# Substitutions in a nanobody against a tail assembly chaperone

Target, a tail assembly chaperone from Lactobacillaceae: MLKLDLRNKDGKVEHFQETFVPALKLIEGLKLTPENFPDLDESDWMEKNAEFMASCFEDKSVTKQRILDGVAAWDFNKVFNTFNQQLFGIDPKKVAASESAEKKH

Starting nanobody, numbered sequentially along the chain: QVQLVESGGGLVQAGGSLRLSCVVSGSISSVNVMGWYRQAPGKQRELVAAITNEGVTYYVDSVKGRFTISKDNAKKTVYLQMNSLKPEDTADYFCNLRKFGSFRDQVWGQGTQVTVSS

Folding the sequences together gives this model.
Amino acid sequence: MLKLDLRNKDGKVEHFQETFVPALKLIEGLKLTPENFPDLDESDWMEKNAEFMASCFEDKSVTKQRILDGVAAWDFNKVFNTFNQQLFGIDPKKVAASESAEKKH
Amino acid sequence: QVQLVESGGGLVQAGGSLRLSCVVSGSISSVNVMGWYRQAPGKQRELVAAITNEGVTYYVDSVKGRFTISKDNAKKTVYLQMNSLKPEDTADYFCNLRKFGSFRDQVWGQGTQVTVSS
């Protein structure tokens, strides 16, 4: 299941989810590498990542621009990380534990 | 600083096998997915296989049933077992590590050449 929370123009948080995402979307995400798109800079990549997230929702109101407007600038990387963890079926509790263990080194 | 070092490439006859290794050095936090990509001369780099922290594997159709990705967490190593090799598998093979948090959270190895002769 994908979940995405986006702030609207009124400052309220709207909740979006998808209960079915085709396995093809996993493969599409893994093919997004900077080496295949050498002309894209960092801002282009932020937009491309938002476009990919939007493409995983059948809800047409979830667009690239809606994501870029609805996620705080300082949260974008965290939101994208959480999104990819959900897309790949990765348990966030196990990821957080692994991060803490590695930081001890 | 995280570095990836591939090894195990070489020249092999069609139908043969090779095992690629990718050793991770340095500190890894939030590692979510590791994978193998390949690039033939004049072509774009393409996905071959990927493995998550949970051990879930993904393969592109052209290698399903012939290639196996696996990992050894104690050694910080990811493997690609390549069986029934074909001349079409000839490429530079690159290890990739993704930390999902930005589009820049990818690390690549230097590559290891695989050449499959007919």

All structures and outcomes here are computed predictions about the binding interface, not measurements.

## Step 1: Gln106 to Glu

The binder's Gln106, in CDR3, grazes target Leu32, Thr33 and Pro34. Is Gln106 to Glu predicted to improve on the starting design?

Yes, greatly, and the variant becomes the current lead. Glu106 hydrogen-bonds to target Thr33, plausibly because a carboxylate is a stronger acceptor than an amide. The pose also shifts, bringing binder Val31 against target Ile90, so the gain may not be purely local.

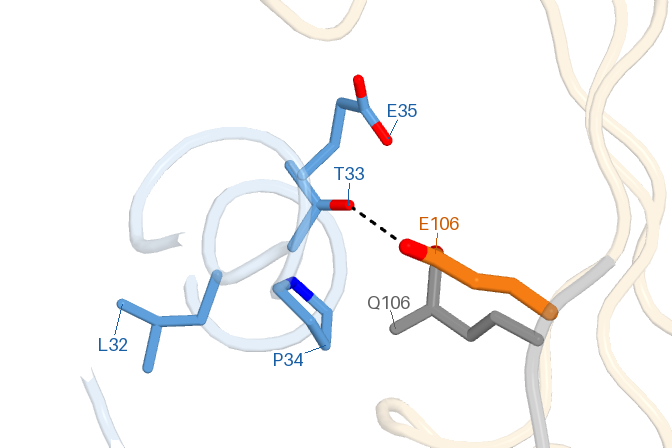
Gln106 to Glu beside target Leu32 to Glu35, with the old side chain gray, the new one orange and target residues blue. Only one of the repeated predictions is pictured each time, with dashes for its possible hydrogen bonds; only those that persist from model to model count as bonds in the text.

## Step 2: Val33 to Glu, Arg98 to Thr

Val33 in CDR1 rests on target Phe88, while Arg98 in CDR3 lies against target Leu30 and hydrogen-bonds to its backbone. Do these substitutions push predicted affinity up or down?

Far down, and no reliable pose emerges. A charge beside a hydrophobic ring and the loss of arginine's reach could each be responsible.

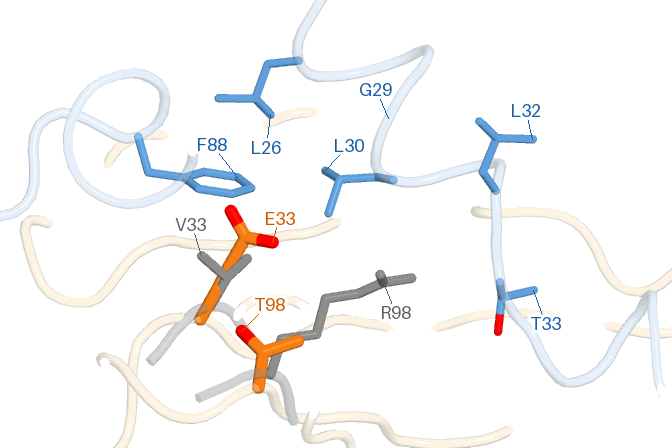
Val33 to Glu and Arg98 to Thr, overlaid on the lead's pose near target Leu30 and Phe88.

## Step 3: Tyr59 to Asp

Tyr59 in CDR2 only brushes target Ile27. Does Tyr59 to Asp improve predicted binding?

No, it stays about the same, and the substitution is not kept. Asp59 makes equally faint contact, suggesting a peripheral position.

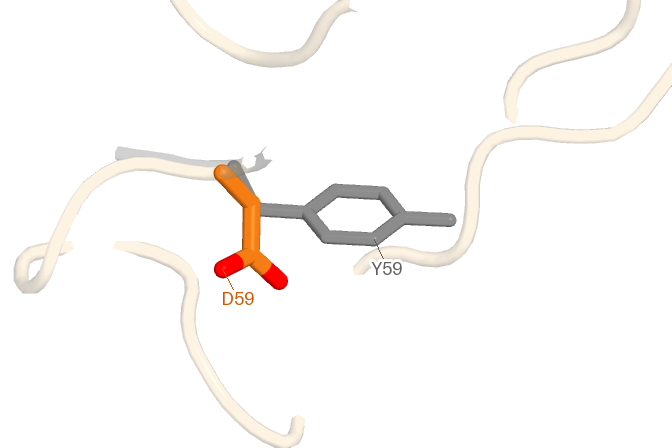
Tyr59 to Asp, with no target residue near enough to draw.

## Step 4: Tyr58 to Ile

Tyr58 in CDR2 leans on target Leu26. What is the computed verdict on Tyr58 to Ile?

Neutral, so the current lead stands. Ile58 meets target Leu26, Leu30 and Phe88, a hydrophobic patch suited to a branched aliphatic side chain. CDR3 contacts also rearrange, which may offset the broader packing.

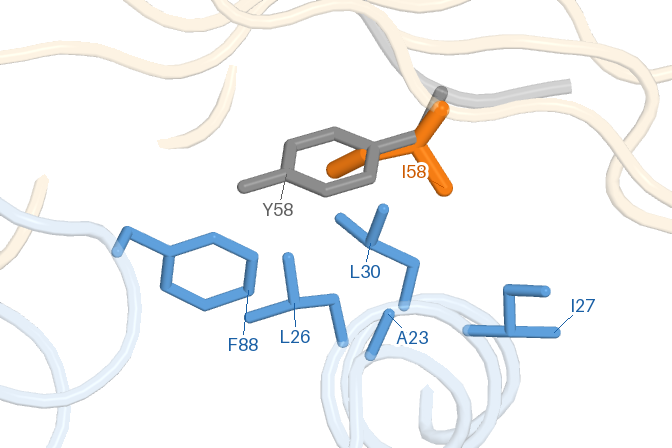
Tyr58 to Ile among target Leu26, Ile27, Leu30 and Phe88.

## Step 5: Tyr58 to Phe, Gly101 to Pro

Binder Tyr58 contacts target Leu26, and Gly101 in CDR3 skims target Asn84, Phe88 and Ile90. Is this variant predicted to lose affinity?

Yes, a great deal. Phe58 keeps its contact and Pro101 engages target Asn81, but the salt bridge from binder Glu54 to target Lys94 disappears, as does binder Ser102's hydrogen bond to Asn81. Proline may constrain the loop unfavorably, though its effect is not isolated.

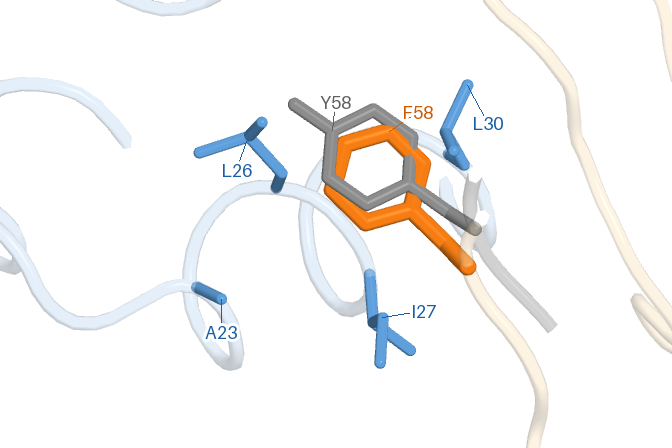
Tyr58 to Phe near target Ala23, Leu26, Ile27 and Leu30.

## Step 6: Phe100 to Trp, Phe103 to Ile, Arg104 to Lys

In CDR3, Phe100 contacts target Gln85, Val95 and Glu99, and Phe103 meets target Phe80. Arg104 forms a salt bridge with target Glu42 and a hydrogen bond with target Asn77. Are these substitutions a predicted help, a hindrance or neither?

A major hindrance, leaving no dependable pose. Each preserves its broad chemical class, so shape may matter somewhere along this stretch.

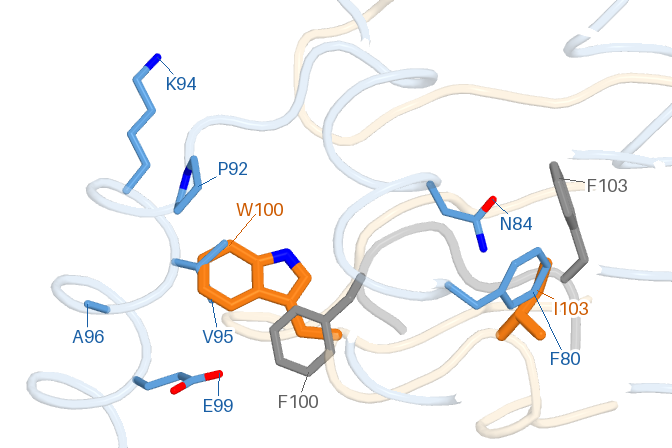
Phe100 to Trp and Phe103 to Ile, overlaid on the lead's pose near target Phe80, Val95 and Glu99.

## Step 7: Val31 to Phe

Val31 in CDR1 sits against target Ile90. Is Val31 to Phe predicted to improve on the current lead?

No, it is a large step backward, and the binder cannot be placed with confidence. The ring is probably too bulky for a site that accommodates valine.

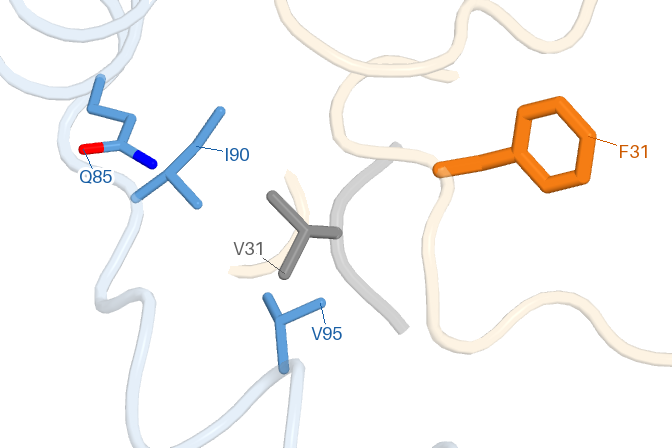
Val31 to Phe beside target Gln85, Ile90 and Val95.

## Step 8: Ser102 to Trp

Ser102 in CDR3 hydrogen-bonds to target Asn81. Which way does Ser102 to Trp move predicted affinity?

Sharply down, with no convincing pose. The large indole likely has no room against this target helix.

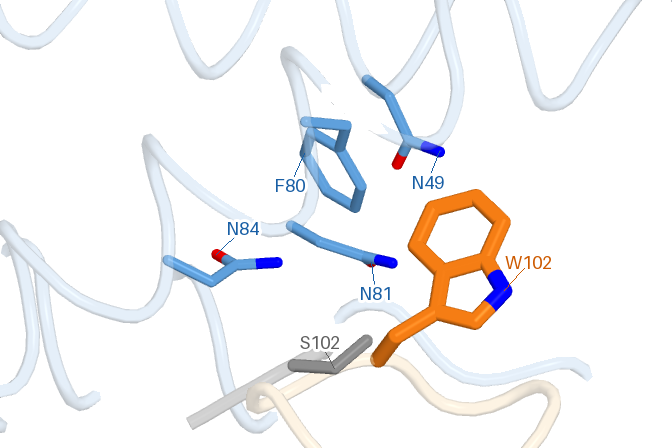
Ser102 to Trp near target Asn49, Phe80, Asn81 and Asn84.

## Step 9: Asn53 to Ser, Tyr58 to Ile, Phe103 to Gly

In CDR2, Asn53 has no consistent partner and Tyr58 contacts target Leu26, while Phe103 in CDR3 rests on target Phe80. Does this combination improve predicted binding?

Yes, and all three substitutions enter the current lead. Ile58 spans target Leu26, Ile27, Leu30 and Phe88, whereas Ser53 and Gly103 make only glancing contact. Since Ile58 alone is neutral, the gain probably involves the other substitutions or their combination with it.

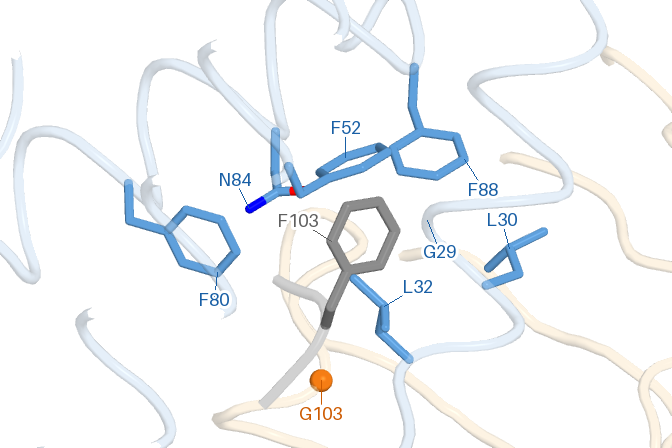
Phe103 to Gly with target residues including Leu32, Phe52 and Phe80.

## Step 10: Ile58 to Phe, Arg104 to Asn, Asp105 to Glu

Binder Ile58 covers that hydrophobic patch. In CDR3, Arg104 now lies on target Phe80 and Asp105 has no regular contact. What is the computed verdict on replacing all three?

Strongly detrimental. The pose shifts, Phe58 retains only target Leu26 and Ile27, Asn104 meets target Asn81, and Glu105 stays unengaged. Binder Arg45 also loses its salt bridge with target Glu35, so the damage appears spread across the interface.

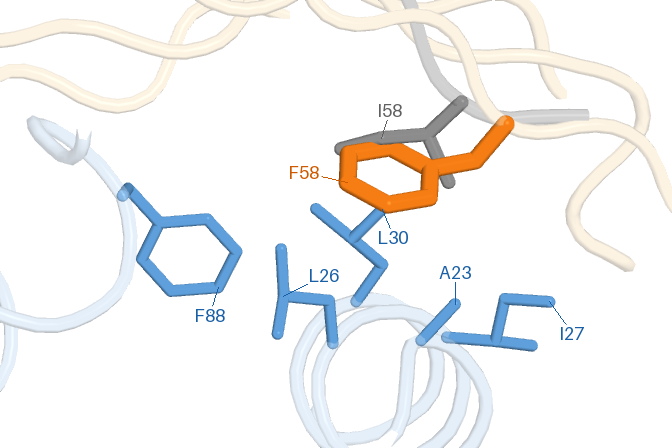
Ile58 to Phe among target Leu26, Ile27, Leu30 and Phe88.

## Step 11: Ile28 to Pro, Ser29 to Phe

Both CDR1 residues graze target Glu102, and Ser29 also brushes target Ser98. Does replacing them cost predicted affinity?

No, it gains, and both substitutions join the current lead. Pro28 only skims target Ser98 and Phe29 has no lasting contact, so contacts do not explain the result. An effect on loop shape is possible.

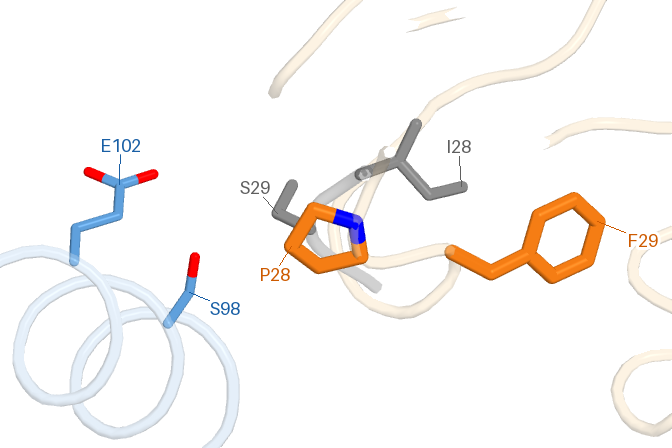
Ile28 to Pro and Ser29 to Phe near target Ser98 and Glu102.

## Step 12: Ser53 to Asn, Gly101 to Thr, Ser102 to Ile

Binder Ser53 lightly touches target Ile90 and Lys94. In CDR3, Gly101 skims target Asn84 and Phe88, and Ser102 rests on Asn84. Is this set expected to help binding, hinder it or neither?

It hinders. Asn53 and Thr101 make little contact, while Ile102 lodges against target Met46, Phe76, Asn77 and Phe80. Binder Val31 leaves target Ile90 and binder Phe100 leaves target Val95, losses that may outweigh the new packing.

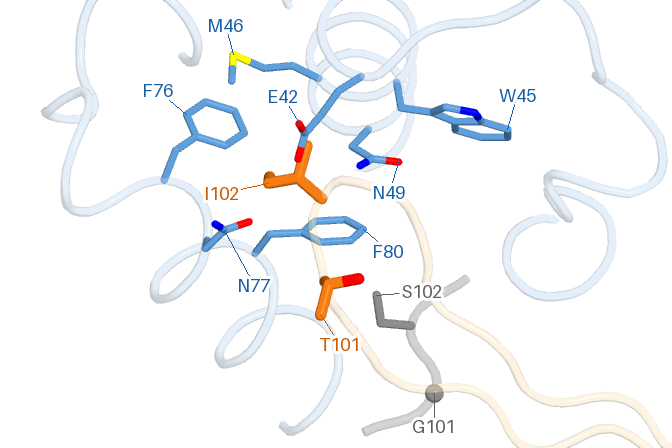
Gly101 to Thr and Ser102 to Ile near target Met46, Asn77 and Phe80, with the old binder overlaid on the new pose.

## Step 13: Glu106 to Gln

Binder Glu106 hydrogen-bonds to target Thr33. Is restoring glutamine predicted to be an improvement?

No, a step backward. Gln106 bonds to target Glu35 instead, and binder Arg45 loses its salt bridge to that residue. Together with step 1, this suggests that glutamate helps organize the local polar network.

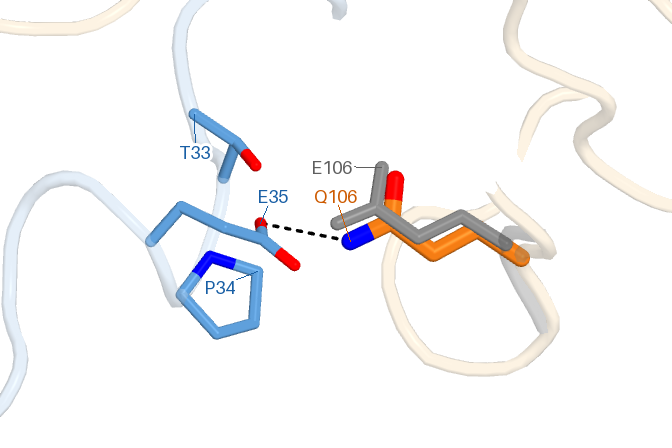
Glu106 to Gln beside target Thr33, Pro34 and Glu35.

## Step 14: Gly103 to Arg

Binder Gly103 scarcely reaches target Leu32 and Pro34. Does Gly103 to Arg push predicted affinity up or down?

Neither, it seems, so glycine stays. Arg103 hydrogen-bonds to target Asn49 and the backbone of Gly29 and Leu32, and lies against Leu32, Pro34 and Trp45. Contacts lost by binder framework residues Gln44 and Leu47 may cancel the benefit.

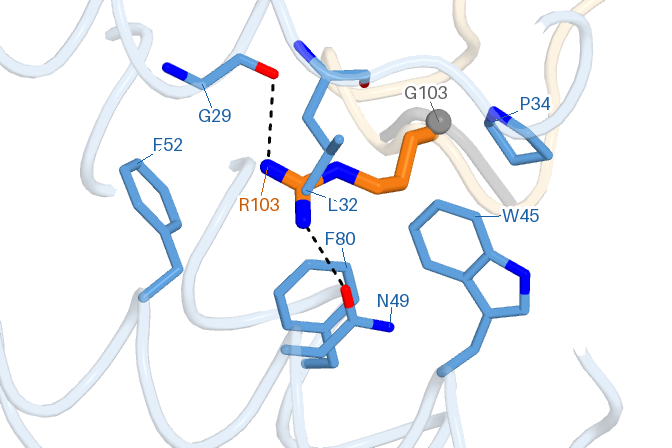
Gly103 to Arg among target Gly29, Leu32, Pro34, Trp45 and Asn49.

## Step 15: Ala50 to Pro, Phe100 to Leu, Ser102 to Gly

Ala50 in CDR2 grazes target Leu30. Binder Phe100 contacts target Asn81, Gln85 and Val95, and binder Ser102 meets target Asn84. Is this variant predicted to bind better?

No, much worse. Pro50 meets target Leu30 while binder Ile58 loses it, Leu100 moves to target Phe88 and Ile90, and Gly102 hardly makes contact. Backbone strain, the missing ring or a looser loop could each contribute.

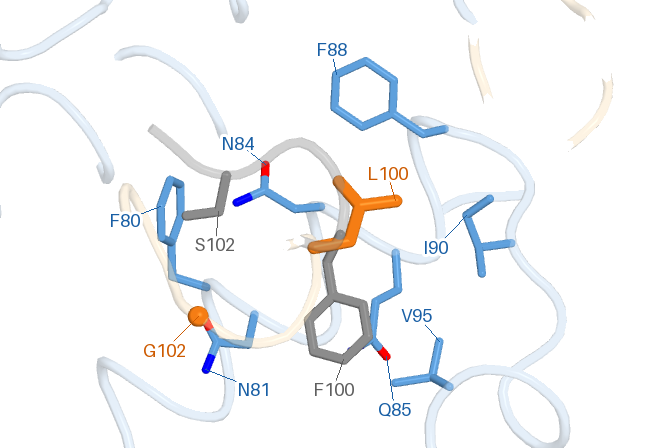
Phe100 to Leu and Ser102 to Gly near target Asn81, Asn84, Phe88 and Val95.

## Step 16: Glu54 to Trp

Glu54 in CDR2 forms a salt bridge with target Lys94 but sits near the like-charged target Asp91. What is the computed verdict on Glu54 to Trp?

Highly detrimental, with no trustworthy pose. Losing the salt bridge and adding bulk apparently cost more than relieving the repulsion saves.

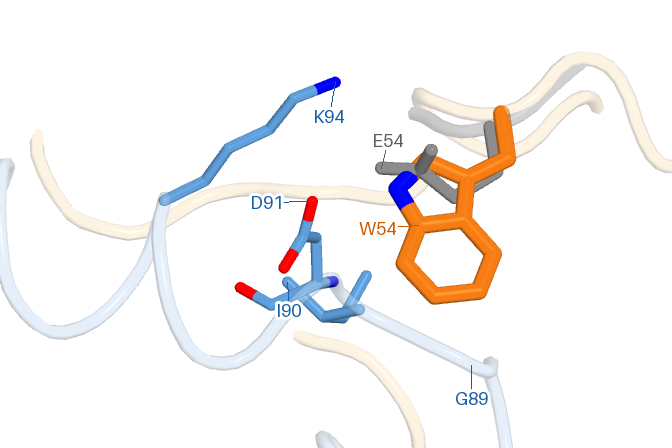
Glu54 to Trp, overlaid on the lead's pose near target Asp91 and Lys94.

## Step 17: Thr52 to Tyr

Thr52 in CDR2 just reaches target Phe88. Does Thr52 to Tyr lose predicted affinity?

Yes, it does. Tyr52 presses on target Leu26 and Phe88, but binder Val31, Ile58 and Ser102 lose contact with target Val95, Leu30 and Asn84, respectively. The ring may prop the surfaces apart.

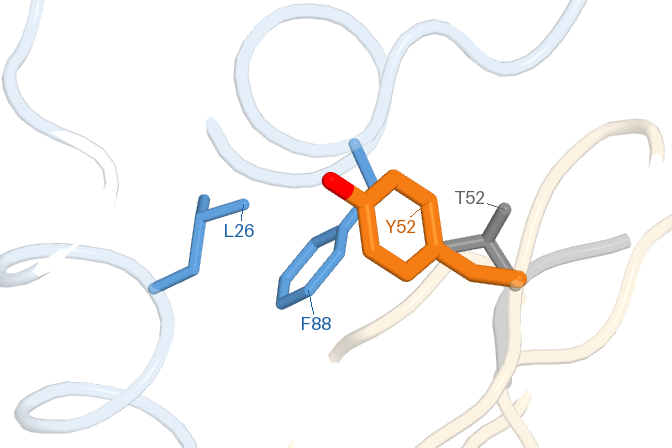
Thr52 to Tyr beside target Leu26 and Phe88.

## Step 18: Arg98 to Leu

Binder Arg98 lies on target Leu30 and hydrogen-bonds to the backbone of Gly29, Leu30 and Leu32. Is Arg98 to Leu a predicted help, a hindrance or neither?

A severe hindrance, and the pose becomes uncertain. Leucine's side chain cannot donate hydrogen bonds to these carbonyls near a helix end, which suggests that arginine anchors the binder there.

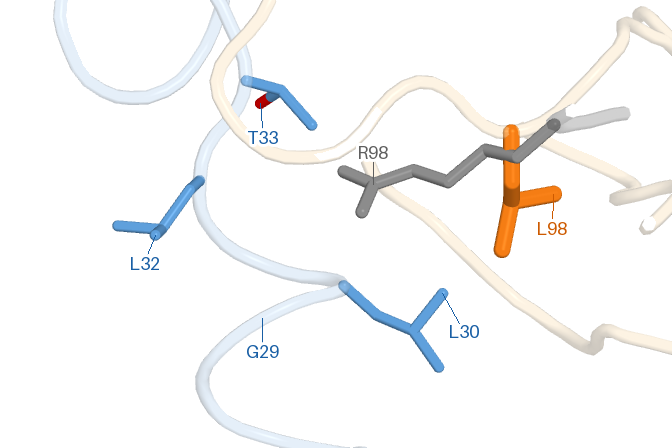
Arg98 to Leu beside target Gly29, Leu30, Leu32 and Thr33.

## Step 19: Ser102 to Ala

Binder Ser102 rests against target Asn84. Is Ser102 to Ala predicted to improve on the current lead?

No, they are roughly equal, and serine stays. Ala102 contacts target Phe80 and Asn84, while binder Arg104 leaves Phe80. The hydroxyl appears dispensable, consistent with bulk being tryptophan's problem in step 8.

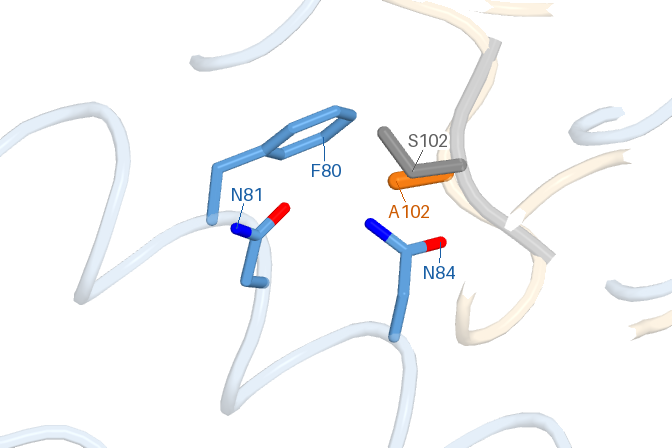
Ser102 to Ala near target Phe80, Asn81 and Asn84.

## What does this target want from a binder?

The best design, predicted to bind far better than the start, carries Ile28 to Pro, Ser29 to Phe, Asn53 to Ser, Tyr58 to Ile, Phe103 to Gly and Gln106 to Glu.

Final sequence: QVQLVESGGGLVQAGGSLRLSCVVSGSPFSVNVMGWYRQAPGKQRELVAAITSEGVTIYVDSVKGRFTISKDNAKKTVYLQMNSLKPEDTADYFCNLRKFGSGRDEVWGQGTQVTVSS

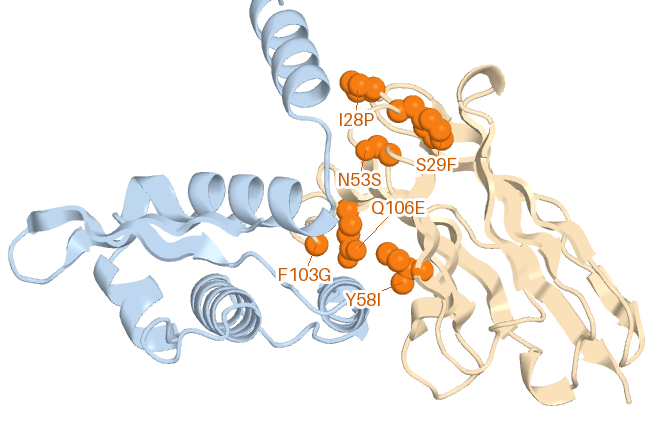
The final complex, with the target pale blue, the binder pale orange and side chains that differ from the start as orange spheres.

The predictions favor precisely placed polar groups on the binder: Arg98 for the target backbone around Leu30, Glu106 for target Thr33 and Glu54 for target Lys94. In the modelled complex, framework Tyr37, Gln44 and Arg45 add bonds to target Leu30, Glu35 and Asn36.

They also favor compact hydrophobic side chains, with binder Val31 against target Ile90 and Val95. Binder Ile58 suits target Leu26, Ile27 and Leu30, although alone it only matches tyrosine. Binder position 102 accepts serine or alanine, and 103 accepts glycine or arginine. Binder Val33, Phe100 and Arg104 look worth keeping, but that evidence comes only from combined substitutions.

The predictions disfavor removing the polar anchors or putting large aromatics at binder positions 31, 52, 54 and 102. They also caution against judging a substitution by its own new contacts, which often come at the expense of others.